# Substitutions in an antibody Fv against a DUF2093 domain-containing protein

The target is a DUF2093 domain-containing protein from Hyphomicrobiaceae: MSTADTLLGLKTEARVKYLDSDFQVMAPGDFVRCAVTAKPIAISDLKYWSVDLQEPYLNAEVSARRYKELQEQK

The starting Fv, numbered sequentially along each chain, is: VH: QVQLVQSGAEVKKPGASVKVSCKASGYNFTERAIHWVRQAPGQGLEWIGKIQIEIDVQHFNQKFEDRATLTVDRSTSTVYMELSSLRSEDTAVYYCAKNDEGGFAYWGQGTTVTVSS VL: DIQMTQSPSSLSASVGDRVTITCRTSGNIINKLAWYQQKPGKAPKLLIYNANKLQDAVPSRFSGSGSGTDYTLTISSLQPEDFATYYCQHTFSLPPTFGGGTKVEIK

Folding the sequences together gives this model.
């Protein structure tokens, strides 16, 4: 979230259940990891996810890329 | 059994702030975010934002980021939406809503906010 | 942000008519779409979620279909209580934006 939080080592990975237009924090934390890029996403910046796969995504482009990859599997 | 009950109507002058409450009951309050939606007279629905209650994290429609604030009182299971620097265009009915699996299944009764000089 | 274009903005219909309302999105929302009914002075009521799933206690004359960027709400036989305004909303990402609405009027 903030640079101060990072410098203090206060970052904790949240465990999140993803829902349509919403999500539920199951274990408190500051971030989740993008399922595609492995980059951290602050909860306050989290806007893209898959309910079906329970996967968070860094942004719209990564979300779209993941969808295309899954359609090409087979 | 899920109920969202909002505070009463408000009349404000341009430049003022308004604070609307939404009291939740009938479910585990921290389990779901509370969303806010408004509707100007004769217009459509506009999503304002949500608050993730268990961690006090807010998300906003970019249009409202500078003026809107969501807060929570866990002891009363109540969320507050505050909108500052009011303009006549902010005249609307303001709703709180709660998601259930696939959409906003539960809505407050709405709070009319009128901004006029 | 995903833009929602709803059409028509209004329509006139008679009791018993089949009514279709469309919602087009600016990006693929992978069936993450909800439909709402709203009557004057009332909060919206959820009818359909995930494009084609009927919310509890909603009459079966309401149905949803579509995929990708094109979605449809159908009322198979319009009833007097169905005269209302209908809104689509995507539930794919934040912000979960709404369509502009379709007012369904008698006659």
């Amino acid at each position: 979230m903030s640079t101060a939080d990072t410098l203090l080592g206060l970052k904790t990975e949240a465990r999140v259940k993803y829902l349509d237009s919403d999500f539920q924090v199951m274990a408190p934390g500051d971030f989740v990891r993008c399922a595609v890029t492995a980059k951290p996403i602050a909860i306050s910046d989290l806007k893209y996810w898959s309910v079906d796969l329970q996967e968070p995504y860094l942004n719209a482009e990564v979300s779209a890329r993941r969808y295309k990859e899954l359609q090409e599997q087979k | 059994q899920v109920q969202l009950v909002q505070s009463g109507a408000e009349v404000k002058k341009p430049g003022a702030s308004v604070k609307v409450s939404c009291k939740a009951s009938g479910y585990n309050f921290t389990e779901r975010a509370i969303h806010w939606v408004r509707q100007a007279p004769g217009q459509g629905l506009e999503w304002i934002g949500k608050i993730q209650i268990e961690i006090d994290v807010q998300h906003f429609n970019q249009k409202f980021e500078d003026r809107a604030t969501l807060t929570v009182d866990r002891s009363t299971s109540t969320v507050y939406m505050e909108l500052s620097s009011l303009r006549s265009e902010d005249t609307a009915v303001y709703y709180c809503a709660k998601n259930d699996e696939g959409g906003f299944a539960y809505w407050g009764q709405g709070t009319t906010v009128t901004v006029s000089s | 942000d995903i833009q929602m274009t709803q059409s028509p903005s209004s329509l006139s219909a008679s009791v018993g008519d089949r009514v279709t309302i469309t919602c087009r999105t600016s990006g693929n929302i992978i069936n993450k779409l909800a439909w709402y009914q709203q009557k004057p002075g009332k909060a919206p009521k959820l009818l359909i979620y995930n494009a084609n799933k009927l919310q509890d206690a909603v009459p079966s004359r309401f149905s949803g279909s579509g995929s990708g960027t094109d979605y449809t709400l159908t009322i198979s036989s319009l009833q007097p209580e169905d005269f209302a305004t209908y809104y689509c909303q995507h539930t794919f990402s934040l912000p979960p934006t709404f369509g502009g609405g379709t007012k369904v009027e008698i006659k």

Nothing here has been made or tested; all structures and binding effects are predictions.

## Round 1: light-chain T to R at 91, L to I at 94

Light-chain T91 rests against target D20 and S21, and light-chain L94 against target K47 and W49; both make backbone hydrogen bonds. The predicted change in binding is a large decrease, so the parent sequence stays. No reliable pose emerges, but arginine may be too bulky where the backbones meet.

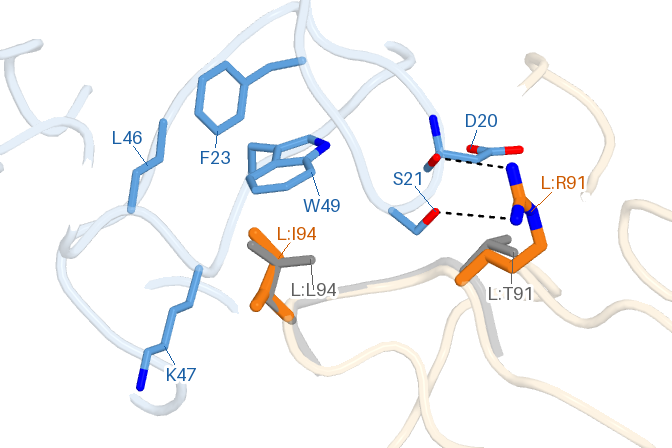
Light-chain positions 91 (T to R) and 94 (L to I) near target S21 and K47, with old side chains gray, new ones orange and target residues blue. These views use one predicted model apiece and draw its polar contacts as dashes; the text counts only contacts that most of the models share.

## Round 2: heavy-chain K to Y at 50, E to Y at 54

Heavy-chain K50 forms a salt bridge with target D22, and heavy-chain E54 hydrogen-bonds to the backbone of target V25. With these substitutions, the Fv is expected to bind less strongly, and neither is kept. Its placement is uncertain, though tyrosine cannot replace the lysine's charge.

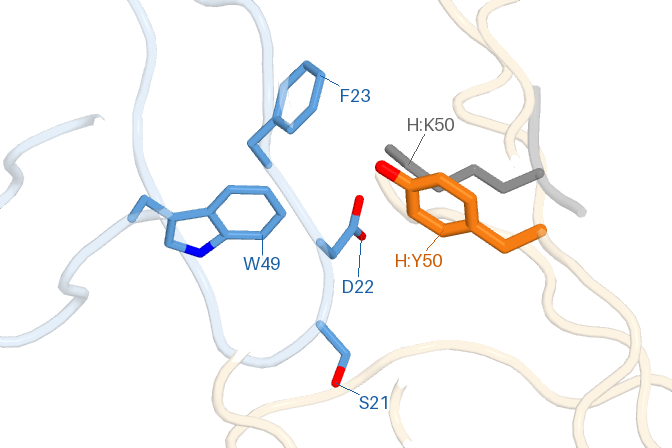
K to Y at heavy-chain position 50, near target D22.

## Round 3: heavy-chain R to N at 32, light-chain L to S at 94

Heavy-chain R32 touches target L19 and hydrogen-bonds to Q24, while light-chain L94 meets target K47 and W49. Prediction places this pair far below the parent sequence, which stands. The geometry is unresolved; both shorter, polar side chains plausibly sacrifice packing.

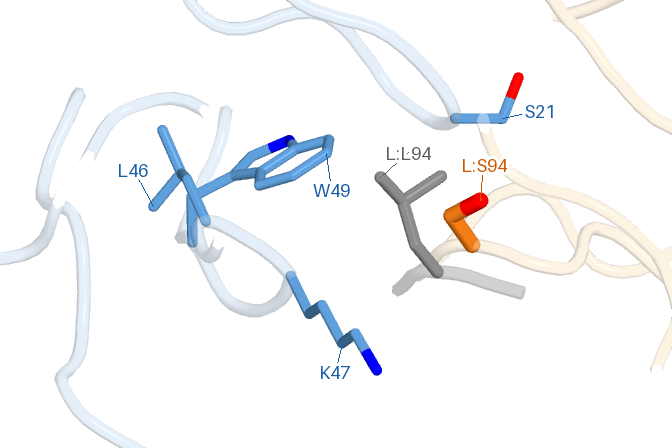
L to S at light-chain position 94, near target K47 and W49.

## Round 4: light-chain S to G at 93, L to E at 94

Light-chain S93 lies against target Y48, and neighboring L94 against target K47 and W49. The variant is modelled as a much weaker binder and is dropped. It has no dependable pose, but glycine may loosen CDR-L3, and glutamate may suit leucine's nonpolar contacts poorly.

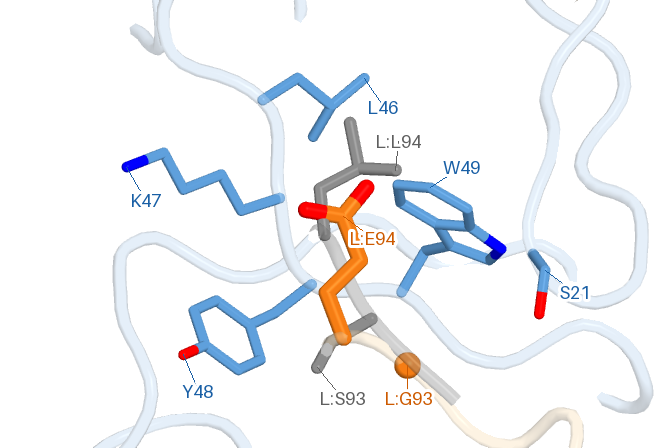
Light-chain positions 93 (S to G) and 94 (L to E), near target Y48 and W49.

## Round 5: heavy-chain E to Y at 31, K to E at 50

Heavy-chain E31 grazes target Q24, while heavy-chain K50 pairs with target D22. Under these substitutions, computed affinity falls sharply, and the parent sequence remains. The new contacts are unknown, though glutamate would probably repel target D22.

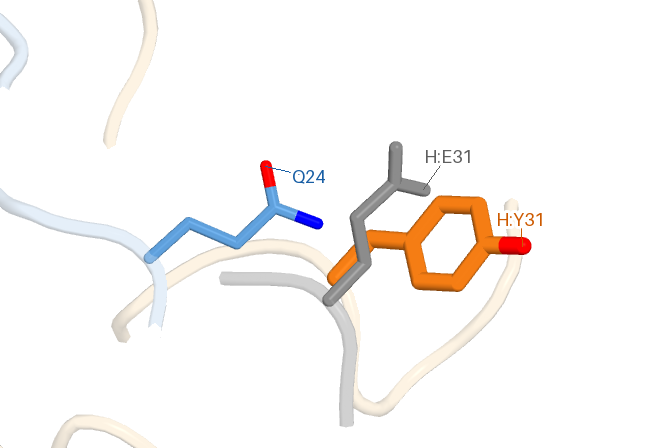
E to Y at heavy-chain position 31, overlaid on the parent's pose near target Q24.

## Round 6: heavy-chain R to N at 32, G to V at 102

Heavy-chain R32 contacts target L19 and Q24, and heavy-chain G102 just reaches target D20. The predicted effect is a large loss of binding, so both are discarded. With no trustworthy pose, lost arginine contacts and crowding in CDR-H3 are only possibilities.

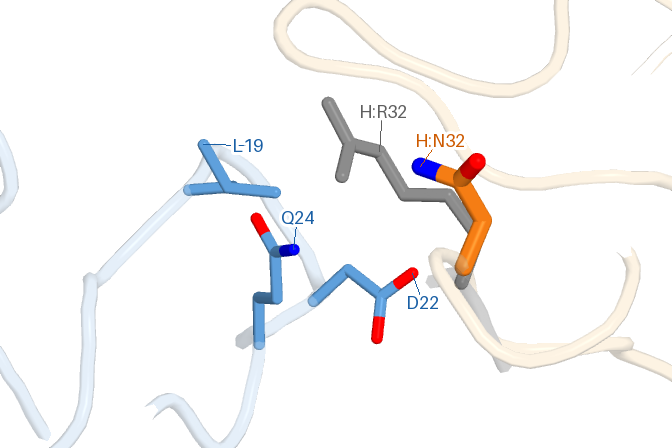
R to N at heavy-chain position 32, overlaid on the parent's pose near target L19 and Q24.

## Round 7: heavy-chain H to S at 59, N to T at 99

Heavy-chain H59 touches target F23 and S44 and hydrogen-bonds to the I43 backbone. Heavy-chain N99 hydrogen-bonds to target D20 and S21 and touches D22. Edited this way, the Fv is predicted to bind less strongly, and the parent sequence stays. The pose is uncertain; serine may be too short to replace histidine.

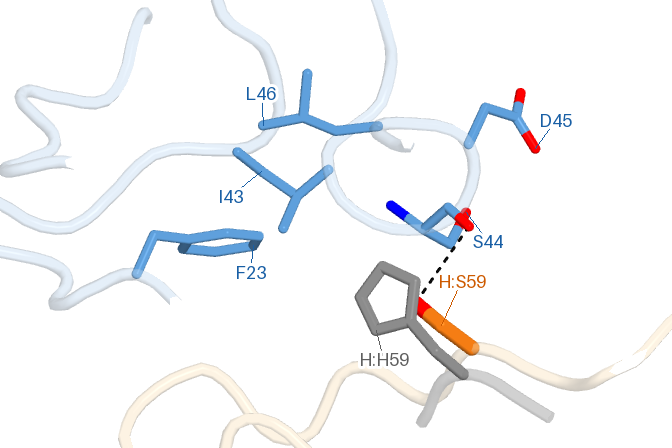
H to S at heavy-chain position 59, near target F23, I43 and S44.

## Round 8: heavy-chain N to G at 99, E to K at 101

In heavy-chain CDR-H3, N99 hydrogen-bonds to target D20 and S21, and E101 brushes target D20. Prediction ranks the variant above the parent sequence, which it replaces.

The glycine makes no lasting contact and the lysine only brushes target D20, but heavy-chain R32 gains a salt bridge with target D22. Added positive charge probably suits this acidic stretch, although neither substitution is tried alone.

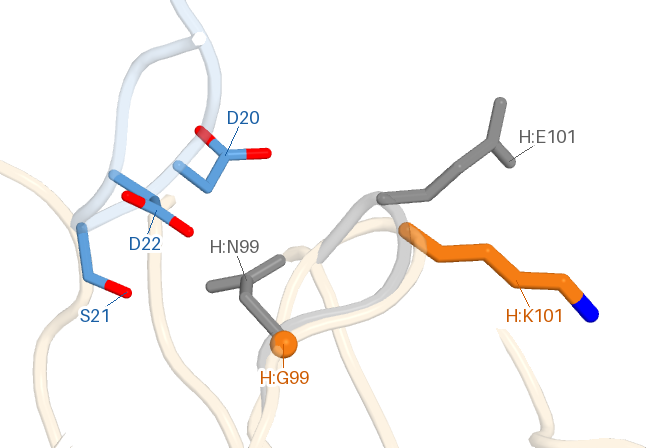
Heavy-chain positions 99 (N to G) and 101 (E to K), near target D20, S21 and D22.

## Round 9: heavy-chain H to S at 59, G to I at 102

Heavy-chain H59 engages target F23, I43 and S44, while heavy-chain G102 skims target D20. This variant is a far weaker predicted binder and is set aside. No pose is convincing, but rounds 6 and 7 also fit a need for histidine's reach or glycine's small size.

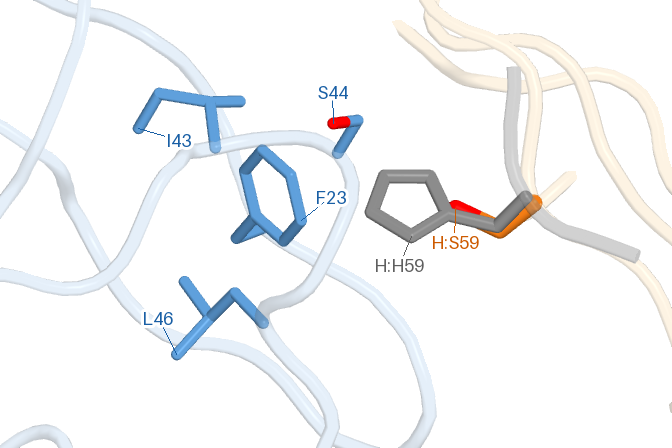
H to S at heavy-chain position 59, near target F23, S44 and L46.

## Round 10: heavy-chain V to L at 57, light-chain F to L at 92

Heavy-chain V57 sits against target I43 and S44; light-chain F92 lightly touches target Y48, W49 and S63. Under this pair, modelled affinity drops steeply, so neither is kept. Both substitutions preserve hydrophobicity, suggesting that shape matters, but no reliable structure explains the loss.

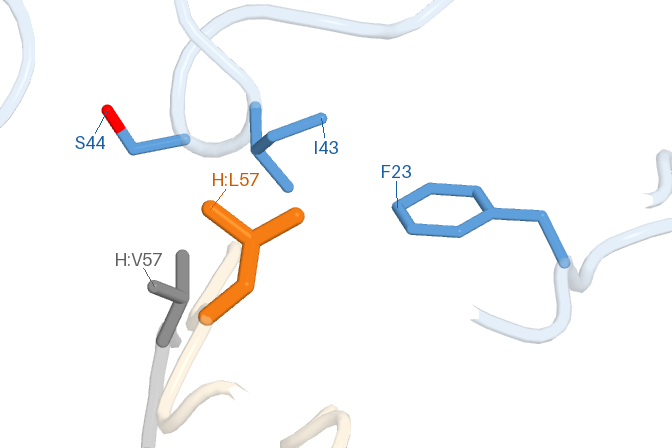
V to L at heavy-chain position 57, overlaid on the parent's pose near target I43 and S44.

## Round 11: heavy-chain E to L at 31, light-chain K to N at 32

The heavy-chain E31 backbone hydrogen-bonds to target Q24, and light-chain K32 forms salt bridges with target D20 and D52. The computed change in binding is a large decrease, leaving the parent sequence in place. The pose is unresolved, but losing the lysine's charge is a likely cost.

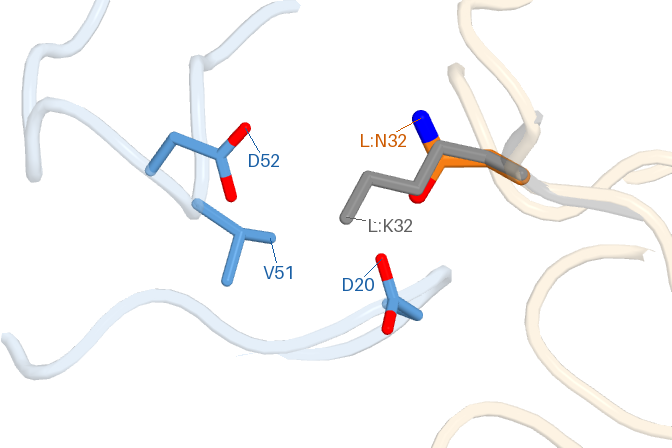
K to N at light-chain position 32, overlaid on the parent's pose near target D20 and D52.

## Round 12: heavy-chain H to Y at 35, light-chain T to N at 91

Heavy-chain H35 grazes target S21 and D22, while light-chain T91 fits against target D20 and S21. With both changed, the Fv is expected to bind much less strongly, and the pair is dropped. No firm pose is available; space around target S21 may be tight.

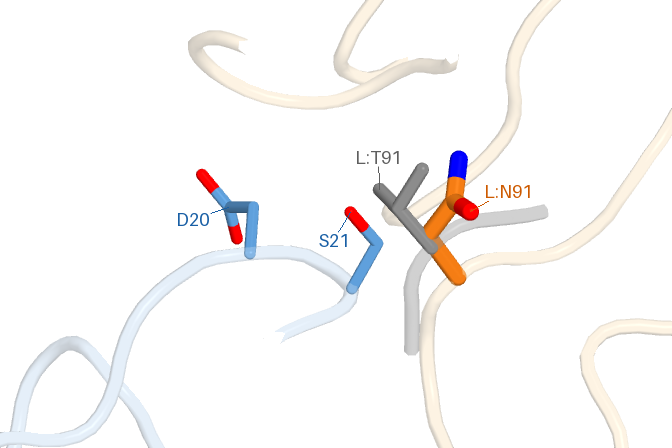
T to N at light-chain position 91, near target D20 and S21.

## Round 13: heavy-chain Q to T at 52, light-chain S to A at 93

Heavy-chain Q52 touches target F23 and hydrogen-bonds to its backbone; light-chain S93 meets target Y48. Prediction puts this pair above the parent sequence, and both carry forward.

The new residues keep that packing, though the hydrogen bond to target F23 disappears, as does that from heavy-chain E54 to target V25. Meanwhile, the heavy-chain A33 backbone bonds to target D22, and heavy-chain H59 adds bonds to the target backbone at S44 and L46. Smaller side chains may let the surfaces settle closer.

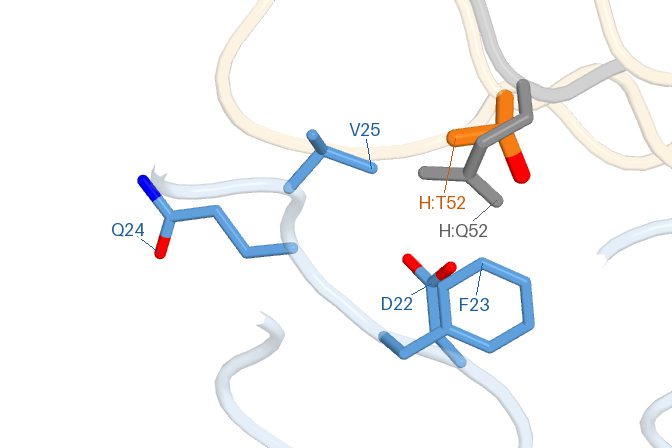
Q to T at heavy-chain position 52, near target F23.

## Round 14: heavy-chain R to F at 32, I to G at 55

Heavy-chain R32 touches target L19 and pairs with D22; heavy-chain I55 covers target V25, P28 and I43. The variant is modelled as the weaker binder and is not kept.

Phenylalanine retains the packing but loses the salt bridge, and glycine makes no stable contact. Heavy-chain V57 and light-chain K32 also lose some packing. Together, these losses probably outweigh a new bond from the heavy-chain G102 backbone to target D20.

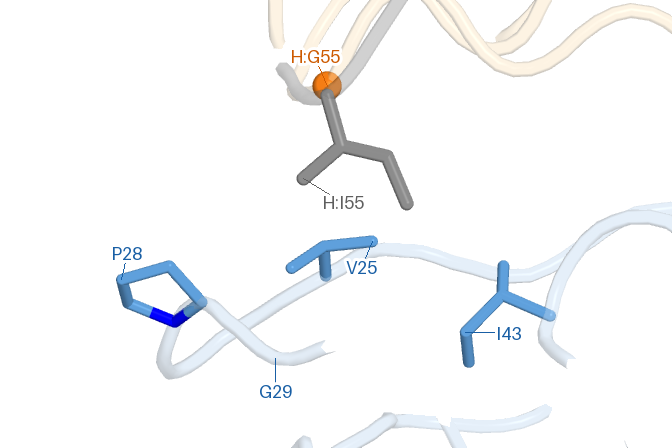
I to G at heavy-chain position 55, near target V25, P28 and I43.

## Round 15: heavy-chain E to Q at 54, light-chain N to L at 50

Heavy-chain E54 leans on target V25, and light-chain N50 skims target D20. Under these substitutions, predicted affinity rises sharply, giving a new parent sequence.

Glutamine restores the hydrogen bond to the target V25 backbone, while leucine remains peripheral. Heavy-chain E31 and R32 gain contacts with target Q24, though heavy-chain I55 and light-chain K32 shed some packing. Removing negative charge may help against this aspartate-rich site, but the two substitutions' contributions cannot be separated.

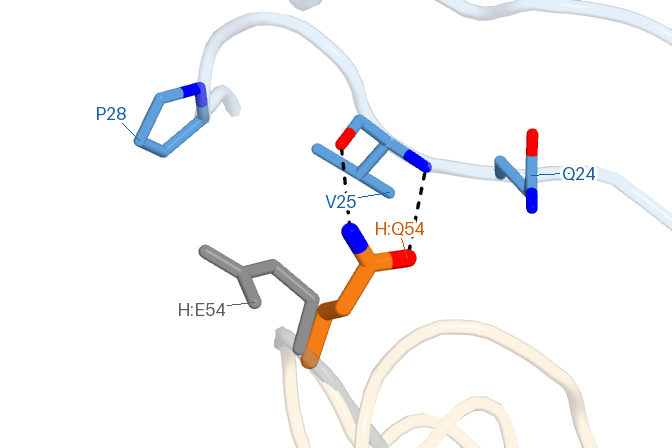
E to Q at heavy-chain position 54, near target Q24 and V25.

## Round 16: heavy-chain V to I at 57, light-chain F to L at 92

Heavy-chain V57 contacts target I43 and S44, and light-chain F92 now rests on target Y48. The predicted change in binding is a decrease, so the parent sequence stays. Isoleucine keeps valine's contacts, whereas leucine leaves target Y48 and only grazes W49. Lost aromatic packing is the likelier cause.

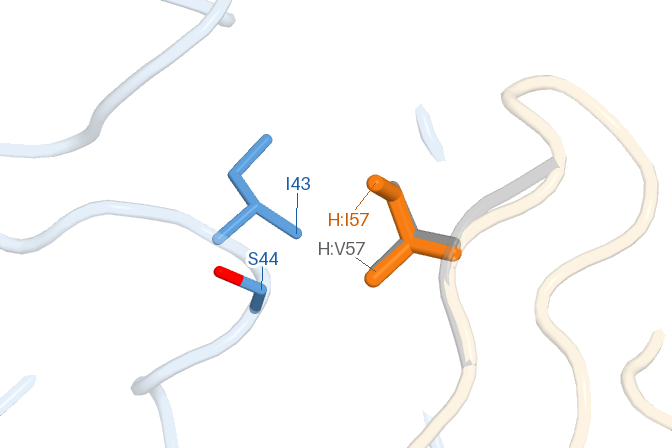
V to I at heavy-chain position 57, near target I43 and S44.

## The resulting Fv and what the target wants

The best design combines rounds 8, 13 and 15, and is predicted to bind far more strongly than the start: VH: QVQLVQSGAEVKKPGASVKVSCKASGYNFTERAIHWVRQAPGQGLEWIGKITIQIDVQHFNQKFEDRATLTVDRSTSTVYMELSSLRSEDTAVYYCAKGDKGGFAYWGQGTTVTVSS VL: DIQMTQSPSSLSASVGDRVTITCRTSGNIINKLAWYQQKPGKAPKLLIYLANKLQDAVPSRFSGSGSGTDYTLTISSLQPEDFATYYCQHTFALPPTFGGGTKVEIK

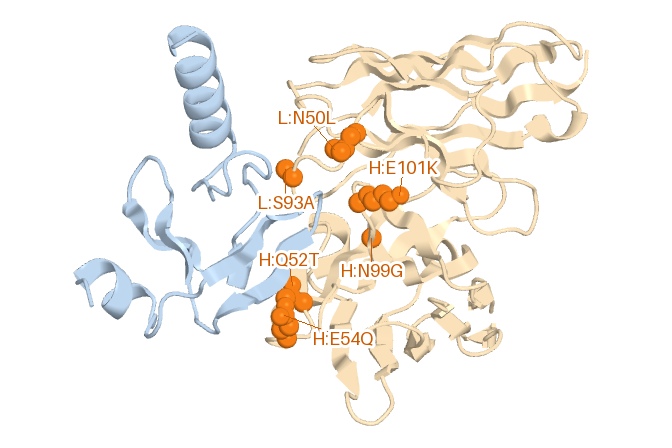
The final complex, with the target pale blue, the Fv pale orange and substituted side chains as orange spheres.

The predictions favor positive side chains facing the target's aspartates: heavy-chain R32 and K50 at target D22, and light-chain K32 at target D20 and D52. They favor hydrophobic packing from heavy-chain I55 and V57 around target I43, and from light-chain F92 and L94 along target K47 to W49. Heavy-chain Q54 and H59 supply hydrogen bonds to the target backbone, while compact residues appear to suit heavy-chain 52, 99 and 102 and light-chain 91 and 93.

Because every substitution comes paired, these preferences are inferences. They argue against removing salt bridges, enlarging residues beside target S21, trimming heavy-chain I55 or H59, and replacing light-chain F92 or L94, even with another hydrophobic residue.